# Mutating a nanobody against a Pseudonocardiaceae protein

The target is a polyketide cyclase/dehydrase/lipid transport protein from Pseudonocardiaceae.

Target sequence: MSARPAPVTATPSRIVDLVTHNTVEILAEPADIWPFLLDTDSWKQGAKPTWESGEPNAVGEVRVARAVIDGVEYALTVETVVLDPPHRKVVKLLTGSPEDPGWAAWQLVPLGRSTLVSYDVYSRHDIADAGMTTGDYRAANRLRFDAELAELTRLVEKPG

Starting nanobody, numbered sequentially like the target: EVQLLESGGGEVQPGGSLRLSCAASGFTFSLRAMSWYRQAPGKQREWVSTIESDGLTIYAESVKGRFTISRDNAKNTLYLQMSSLRAEDTAVYYCAASAWSGVFSSSVKYWGQGTLVTVKP

Folding the sequences together gives this model.
Amino acid sequence: MSARPAPVTATPSRIVDLVTHNTVEILAEPADIWPFLLDTDSWKQGAKPTWESGEPNAVGEVRVARAVIDGVEYALTVETVVLDPPHRKVVKLLTGSPEDPGWAAWQLVPLGRSTLVSYDVYSRHDIADAGMTTGDYRAANRLRFDAELAELTRLVEKPG
Amino acid sequence: EVQLLESGGGEVQPGGSLRLSCAASGFTFSLRAMSWYRQAPGKQREWVSTIESDGLTIYAESVKGRFTISRDNAKNTLYLQMSSLRAEDTAVYYCAASAWSGVFSSSVKYWGQGTLVTVKP
């Protein structure tokens, strides 16, 4: 039994490389920001991967977000591949094909009384069914990451 | 039997306000990102705003500060509060449900039929 449409009527694929670079300056030292990058479940919106395997907060840790929505299974797998506290964390994004993983990288650079926080994402997506132009797709994701960095800033800079 | 039924469109003067609603049924509303799109005559469909399942909101630059997206998961309803309306906001507005509210997801699974908003010149 095939769940796919017939090949004659298939929508042509539209592969987009999502490459984003988002930054924010936070009035805190890297060490005060770093715990939030280890515990993204407490503040990061959207898919919230939880521990699956490996030593927590170490290279090789795997976290997975899973959902079954109207009979369709979804998973987002994230593996920590670089961890250099309190400055750099890199994760591999295993969304879709394991042969073509994405990645996301955090970098915390001290600027004296503040820290420049960078979040860089690379991943590849077929957006044929998105109803968006390539430009809109990229802009929407960049804006999503800006909103997440704004929330991180609010939490770090908030008294109490 | 999936339905996305928009309402609240109509004619309004420049600077005016409208509130659009989208009643959803036949799928698990609370687990999906929900979006508004619009299409002006002779133009490509344009993304307006998205609200994720957990409440994160994002807006196209052209509407930021003027439009507010919201959702009521108990009522399976999506809203768009539009204010400071301009002639260029004239379009058919569509409700859309994504396949998942996951990272990088923008795939639209279901489209509504649209509601017309006309801002008089």
């Amino acid at each position: 039994m095939s769940a796919r449409p017939a090949p004659v009527t298939a929508t042509p694929s539209r592969i987009v490389d999502l490459v984003t670079h988002n930054t924010v300056e936070i009035l805190a030292e890297p060490a005060d920001i770093w715990p939030f990058l280890l515990d993204t479940d407490s503040w990061k919106q959207g898919a919230k991967p939880t521990w699956e395997s490996g030593e927590p907060n170490a290279v090789g840790e795997v976290r997975v977000a899973r959902a079954v929505i109207d009979g369709v299974e979804y998973a987002l797998t994230v593996e920590t591949v670089v961890l250099d506290p309190p400055h750099r964390k890199v994760v591999k994004l295993l969304t879709g094909s394991p042969e073509d993983p994405g990645w996301a990288a955090w970098q915390l650079v001290p600027l004296g009384r503040s820290t420049l926080v960078s979040y860089d994402v690379y991943s590849r997506h077929d957006i044929a069914d998105a109803g968006m132009t390539t430009g809109d797709y990229r802009a929407a994701n960049r804006l999503r990451f800006d909103a997440e960095l704004a929330e991180l800033t609010r939490l770090v800079e908030k008294p109490g | 039997e999936v339905q996305l039924l928009e309402s609240g469109g109509g004619e309004v003067q420049p600077g005016g306000s409208l509130r659009l609603s989208c009643a959803a049924s036949g799928f698990t509303f609370s687990l999906r990102a929900m979006s508004w799109y619009r299409q002006a005559p002779g133009k490509q469909r344009e993304w307006v705003s998205t609200i994720e399942s957990d409440g994160l909101t994002i807006y196209a630059e052209s509407v930021k500060g003027r439009f507010t997206i919201s959702r009521d998961n108990a009522k399976n309803t999506l809203y768009l509060q539009m204010s400071s309306l301009r002639a260029e906001d004239t379009a058919v507005y569509y409700c859309a449900a994504s396949a998942w509210s996951g990272v990088f997801s923008s795939s639209v699974k279901y489209w509504g039929q649209g509601t017309l908003v006309t801002v008089k010149p």

Every structure and binding outcome here is a computed prediction, not a measurement.

## 1. What happens when the binder changes threonine 28 to lysine, leucine 56 to glutamine and serine 101 to histidine?

This mutant scores far below the starting nanobody, which remains the working design. Originally, Thr28 in CDR1 hydrogen-bonds to target Asp70, Leu56 in CDR2 rests against target Arg144 and Ala147, and Ser101 in CDR3 grazes the surface. The mutant cannot be placed reliably on the target, so the cause is uncertain.

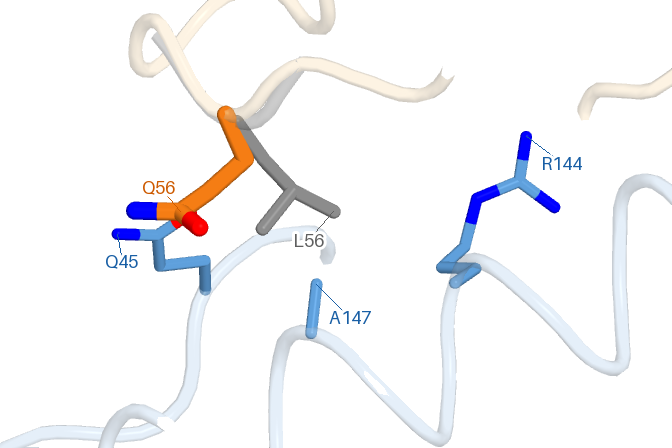
Leucine 56 to glutamine is overlaid on the earlier pose, with the old side chain gray, the new one orange, and target Gln45, Arg144 and Ala147 blue. The close-ups each come from a single predicted structure, whose polar contacts are dashed; some don't hold up in repeat predictions, and the text doesn't count them.

## 2. How do glycine 102 to phenylalanine and serine 107 to threonine fare?

The modelled interaction gets stronger, and both CDR3 mutations enter the working design. Gly102 only brushes target Ala47, whereas Phe102 lies against target Met132 and Ala140. Position 107 stays peripheral, while binder Glu52 and Val103 gain packing against target Arg144. Added nonpolar contact plausibly helps, though neither mutation is tested alone.

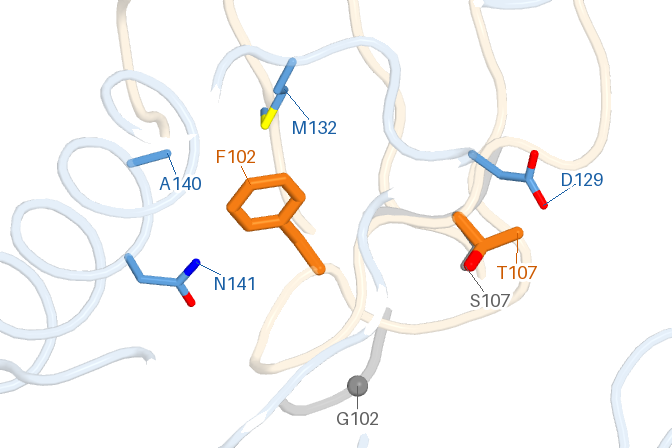
Glycine 102 to phenylalanine and serine 107 to threonine appear in the new pose with target Asp129, Met132, Ala140 and Asn141.

## 3. What follows from aspartate 54 to proline, valine 103 to tryptophan and serine 105 to threonine?

The mutant ranks lower than the working design. In CDR2, proline cannot keep Asp54's salt bridge to target Arg144. In CDR3, Trp103 reaches target Leu76, Val78 and Leu93, and Thr105 gains backbone hydrogen bonds. However, the binder shifts and its Phe102 leaves target Met132 and Ala140, so the losses may outweigh the gains.

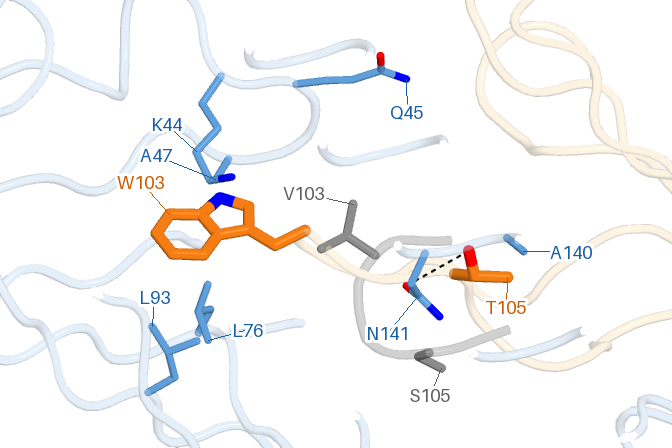
Valine 103 to tryptophan and serine 105 to threonine are shown with target residues including Leu76, Leu93 and Asn141.

## 4. What about glutamate 52 to aspartate, isoleucine 58 to phenylalanine and serine 105 to asparagine?

Together they are predicted to be damaging. In CDR2, the shorter Asp52 keeps the salt bridge to target Arg144 but loses its packing there, while Phe58 adds contact with that arginine. Asn105 makes no lasting contact, and framework Trp47 loses target Ala140. The fit along this target helix may be poorer.

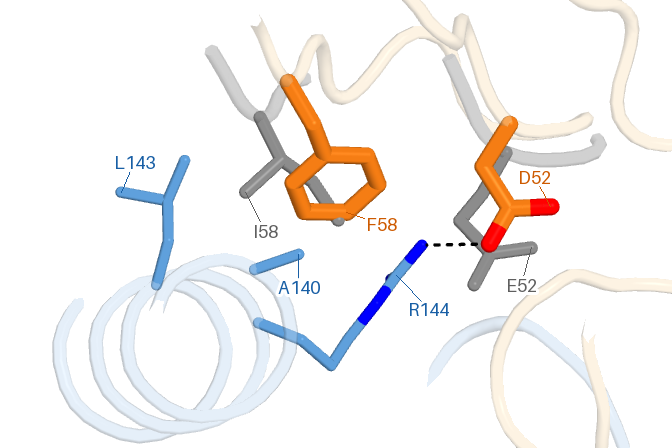
Isoleucine 58 to phenylalanine and glutamate 52 to aspartate appear beside target Ala140, Leu143 and Arg144.

## 5. What does valine 103 to glycine do?

It weakens the modelled interaction. Val103 leans on target Arg144, while glycine has no side chain to offer. The binder moves, and its Arg32, Tyr37 and Trp47 lose contacts. Valine may both supply packing and restrain CDR3.

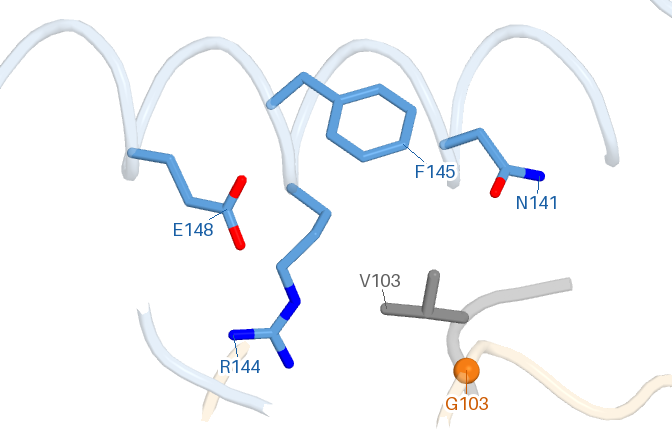
Valine 103 to glycine is shown with target Asn141, Arg144, Phe145 and Glu148.

## 6. How do glutamate 52 to aspartate, aspartate 54 to proline and phenylalanine 102 to tyrosine combine?

The mutant ranks far lower. Both CDR2 salt bridges to target Arg144 disappear. In a shifted pose, Tyr102 trades packing against target Met132 and Ala140 for hydrogen bonds to the backbone of target Gly46 and Ala47. Losing charge pairing and nonpolar contact together could explain the large drop.

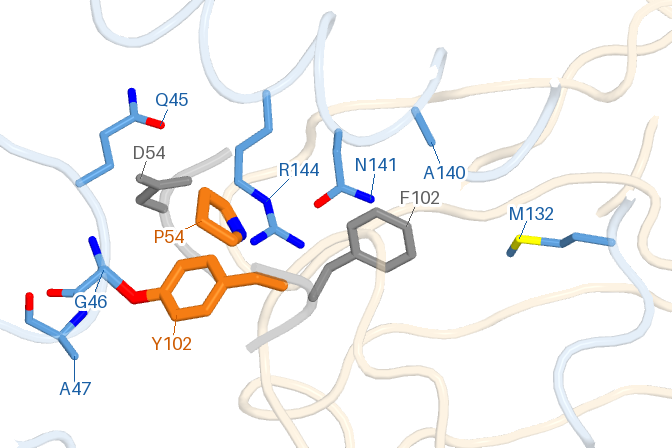
Phenylalanine 102 to tyrosine and aspartate 54 to proline appear with target residues including Gly46, Ala47, Met132 and Arg144.

## 7. Where does serine 101 to proline rank?

It scores below the working design. Ser101 has no persistent contact, and Pro101 meets target Ile69 and Tyr74, but the binder repositions and its Ile58, Ala99 and Trp100 lose contacts. Proline's constrained backbone may bend CDR3 unfavorably.

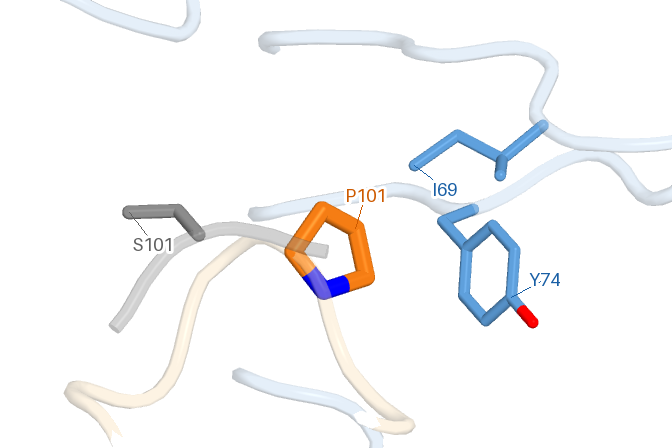
Serine 101 to proline is drawn beside target Ile69 and Tyr74.

## 8. What is the effect of leucine 31 to glutamine?

The mutation is predicted to be tolerated, scoring about the same, and is not kept. Either CDR1 side chain rests against target Ile69, suggesting that this contact does not require a strictly hydrophobic residue.

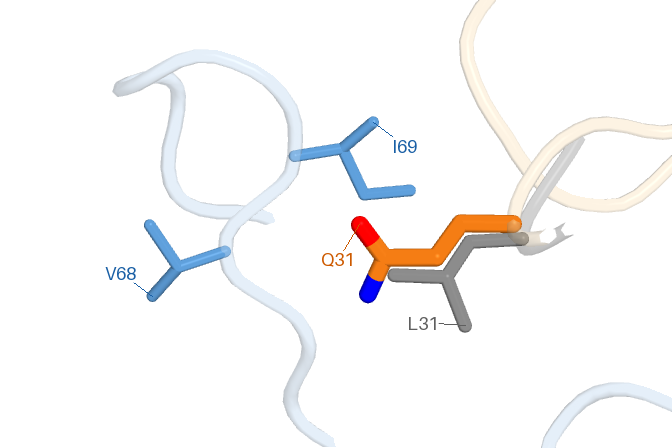
Leucine 31 to glutamine is shown near target Val68 and Ile69.

## 9. What comes of leucine 31 to lysine, isoleucine 58 to methionine and serine 106 to phenylalanine?

This mutant scores above the working design and replaces it. In CDR3, Ser106 only skims the surface, whereas Phe106 settles against target Met132, Tyr137, Ala140 and Arg144, which offer nonpolar surface for a ring. Met58 keeps target Ala140 and exchanges Leu143 for Arg144.

The pose changes: CDR1, including Lys31, gives up contacts with target Ile69 and Asp70, framework Glu61 gains a backbone hydrogen bond to target Asp136, and Phe102 moves to target Tyr74, Ala75 and Leu76. Broader packing along the helix may explain the gain, but no single mutation can be credited.

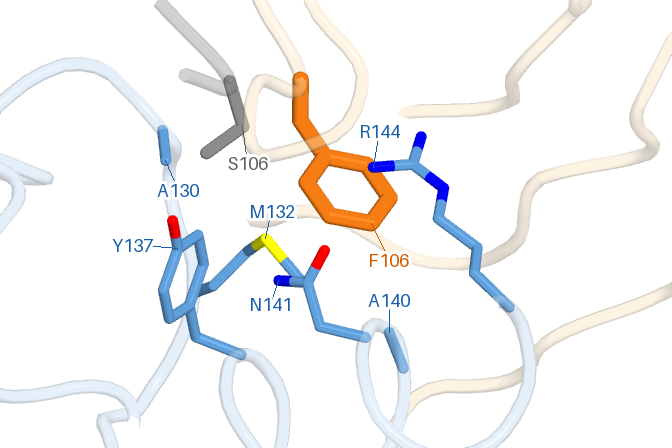
Serine 106 to phenylalanine appears among target residues including Met132, Tyr137, Ala140 and Arg144.

## 10. How do glutamate 52 to glycine, tyrosine 59 to arginine and phenylalanine 106 to serine fare?

The mutant ranks about level with the new working design and is set aside. Glu52's salt bridge and Phe106's packing vanish, while position 59 in CDR2 stays marginal. Binder Asp54 takes over the salt bridge to target Arg144, and Lys109 hydrogen-bonds to the backbone of target Val68, which may compensate.

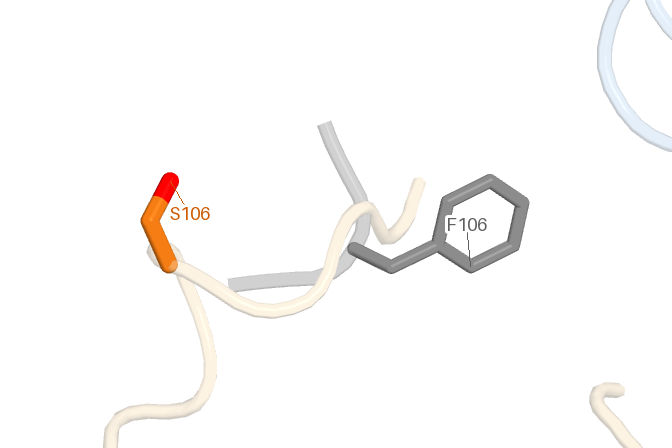
Phenylalanine 106 to serine is overlaid in the new pose, with no target residue close enough to draw.

## 11. What happens with aspartate 54 to glutamate and phenylalanine 106 to tyrosine?

The modelled interaction gets weaker. The longer Glu54 loses the hydrogen bond to target Gln45, and Tyr106 replaces packing against target Arg144 with a hydrogen bond. The binder shifts, regaining CDR1 contacts but losing backbone hydrogen bonds from its Glu61 and Ser105, apparently an unfavorable exchange.

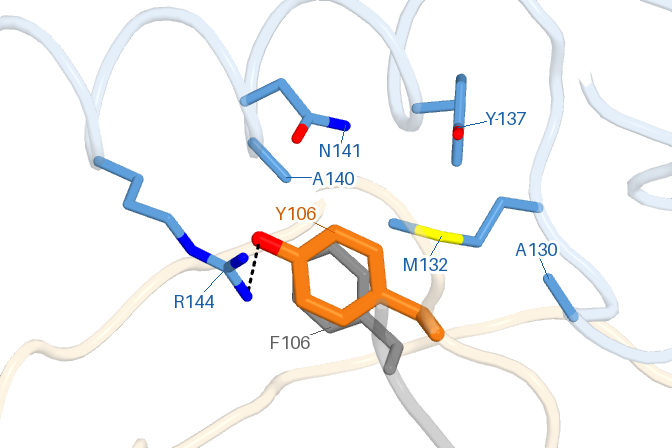
Phenylalanine 106 to tyrosine is shown with target residues including Met132, Tyr137, Ala140 and Arg144.

## 12. What does serine 101 to proline do in this working design?

It is again predicted to be damaging. Unlike serine, Pro101 contacts target Ala67, Ile69 and Tyr74, but the pose moves and binder Met58, Ser105 and Phe106 all lose contacts with target Arg144. In both backgrounds, proline seems to gain local packing at the expense of the wider fit.

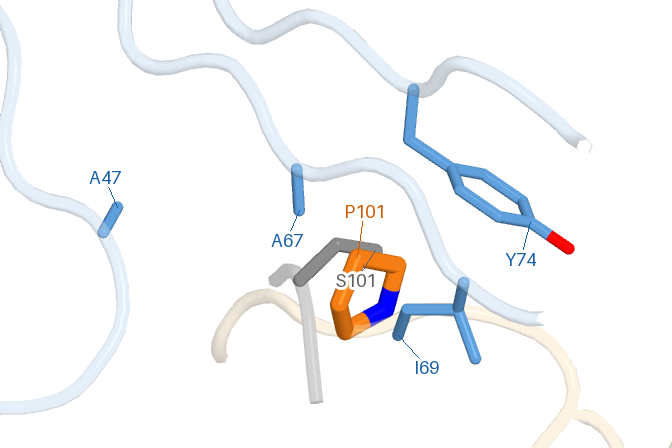
Serine 101 to proline appears with target Ala47, Ala67, Ile69 and Tyr74.

## 13. What about leucine 56 to phenylalanine, phenylalanine 102 to proline and serine 105 to glycine?

This combination scores far below the working design. Phe56 adds target Leu143, but Pro102 retains only target Leu76, and Gly105 loses the backbone hydrogen bond to target Arg144. As the binder shifts, its Phe104 loses target Leu18 and Leu93. Proline and glycine may reshape CDR3 enough to unseat that ring.

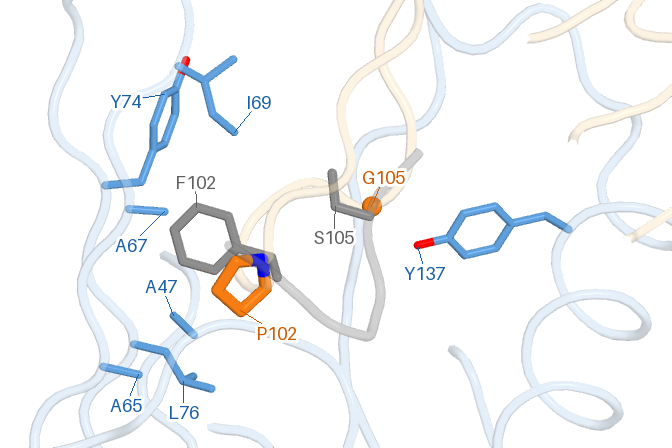
Phenylalanine 102 to proline and serine 105 to glycine are drawn with target residues including Tyr74, Leu76 and Tyr137.

## 14. How do serine 53 to alanine, aspartate 54 to leucine and phenylalanine 104 to tyrosine combine?

The modelled interaction is essentially unchanged, so the working design stays. Both CDR2 mutations remove hydrogen bonds to target Gln45. In CDR3, Tyr104 preserves phenylalanine's largely hydrophobic contacts and adds a backbone hydrogen bond to target Asn141. Either the lost bonds matter little or the changes offset each other.

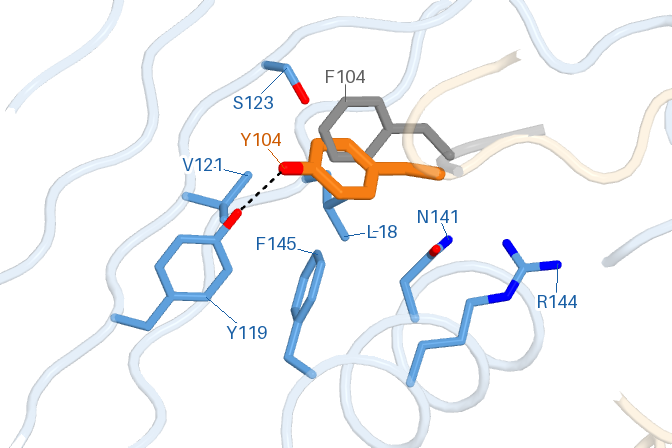
Phenylalanine 104 to tyrosine appears among target residues including Leu18, Val121, Asn141 and Phe145.

## 15. What follows from tryptophan 100 to leucine, serine 105 to valine and threonine 107 to valine?

These CDR3 mutations are predicted to be tolerated, with no clear gain, and are not kept. Trp100 by now only grazes the target, so leucine probably sacrifices little. Val107 meets target Ile69 as the similarly shaped threonine does. Val105 loses the backbone hydrogen bond to target Arg144 without evident net cost.

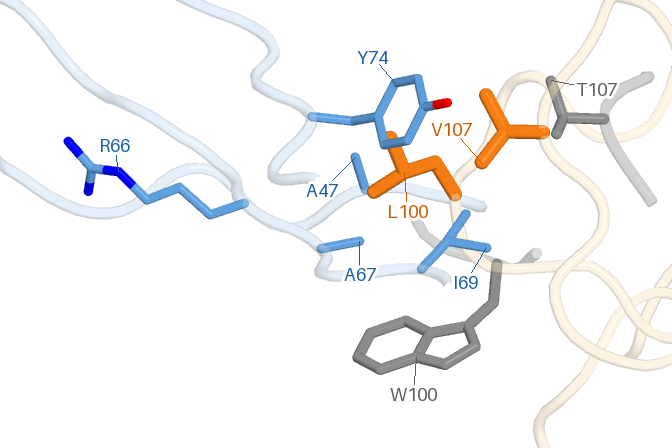
Tryptophan 100 to leucine and threonine 107 to valine are shown with target residues including Ala47 and Ile69.

## 16. Where does serine 101 to leucine rank?

It ranks alongside the working design, which is retained. Leu101 gains a backbone hydrogen bond with target Ala47, while binder Ser105 loses its own to target Arg144. Since leucine fits, proline's penalty here probably reflects backbone geometry more than size.

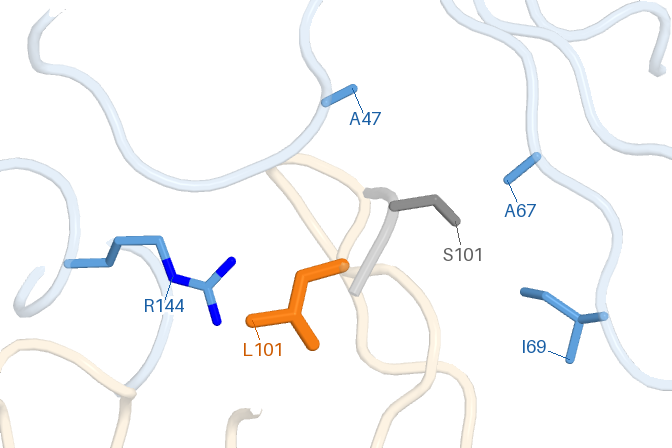
Serine 101 to leucine is drawn with target Ala47, Ala67, Ile69 and Arg144.

## 17. What is the effect of aspartate 54 to asparagine?

The mutation is predicted to be advantageous and joins the working design. Asp54 hydrogen-bonds to and rests against target Gln45, whereas Asn54 hardly reaches it. Meanwhile, binder Met58 gains target Leu143. A neutral side chain of similar size may let CDR2 settle better, though the contacts do not fully explain the gain.

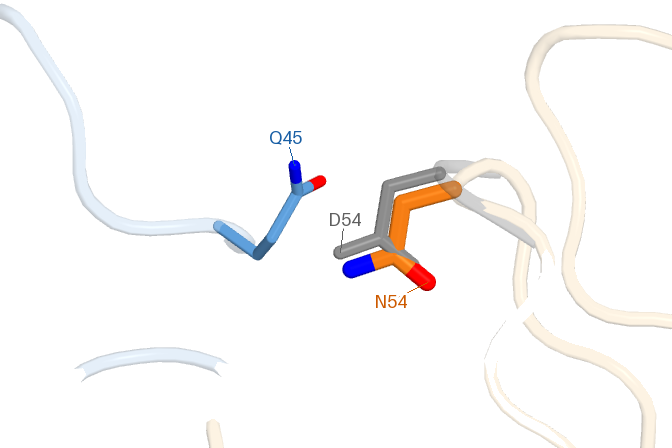
Aspartate 54 to asparagine is shown beside target Gln45.

## 18. What comes of methionine 58 to tyrosine and lysine 109 to asparagine?

The mutant ranks lower and is not kept. Tyr58 touches the same target residues as methionine, and Asn109 in CDR3 gives up only glancing contacts. However, the binder shifts, and its Leu56 and Ser105 lose contacts with target Arg144. A rigid ring may suit this helix less well than a flexible chain.

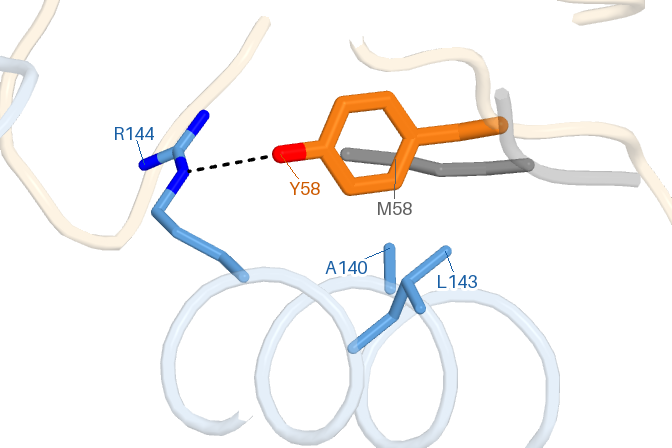
Methionine 58 to tyrosine appears with target Ala140, Leu143 and Arg144.

## What does this target want from a binder?

The best design overall is mutant 17, which scores far above the start: EVQLLESGGGEVQPGGSLRLSCAASGFTFSKRAMSWYRQAPGKQREWVSTIESNGLTMYAESVKGRFTISRDNAKNTLYLQMSSLRAEDTAVYYCAASAWSFVFSFTVKYWGQGTLVTVKP

It carries leucine 31 to lysine, aspartate 54 to asparagine, isoleucine 58 to methionine, glycine 102 to phenylalanine, serine 106 to phenylalanine and serine 107 to threonine. Its interface is predicted with confidence.

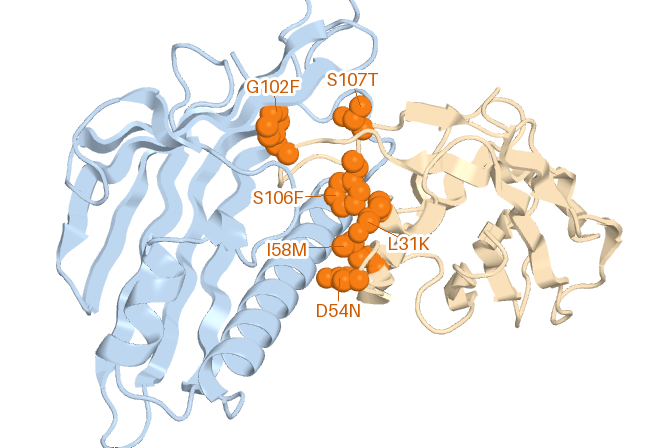
The final complex shows the target in pale blue, the binder in pale orange and the mutated side chains as orange spheres.

The predictions favor an aromatic CDR3. Binder Phe104 sits among target Leu18, Leu93, Val121, His125 and Phe145, where tyrosine also appears acceptable. Phe102 meets target Ala47 and Leu76, and Phe106 covers target Met132, Tyr137, Ala140 and Arg144.

In CDR2, they favor nonaromatic hydrophobic side chains at 56 and 58 against the target helix, and asparagine over aspartate at 54. Binder Glu52 pairs with target Arg144, although a mutant lacking both Glu52 and Phe106 holds its rank with Asp54 supplying the salt bridge. Framework Trp47 and Glu61 extend the interface to target Asp136.

The predictions disfavor proline at binder position 101 and glycine at 103. Aromatics at 58 and proline at 54 or 102 are also suspect, though tested only in combinations. Overall, they favor judging each new contact against what the rest of the interface gives up to make it.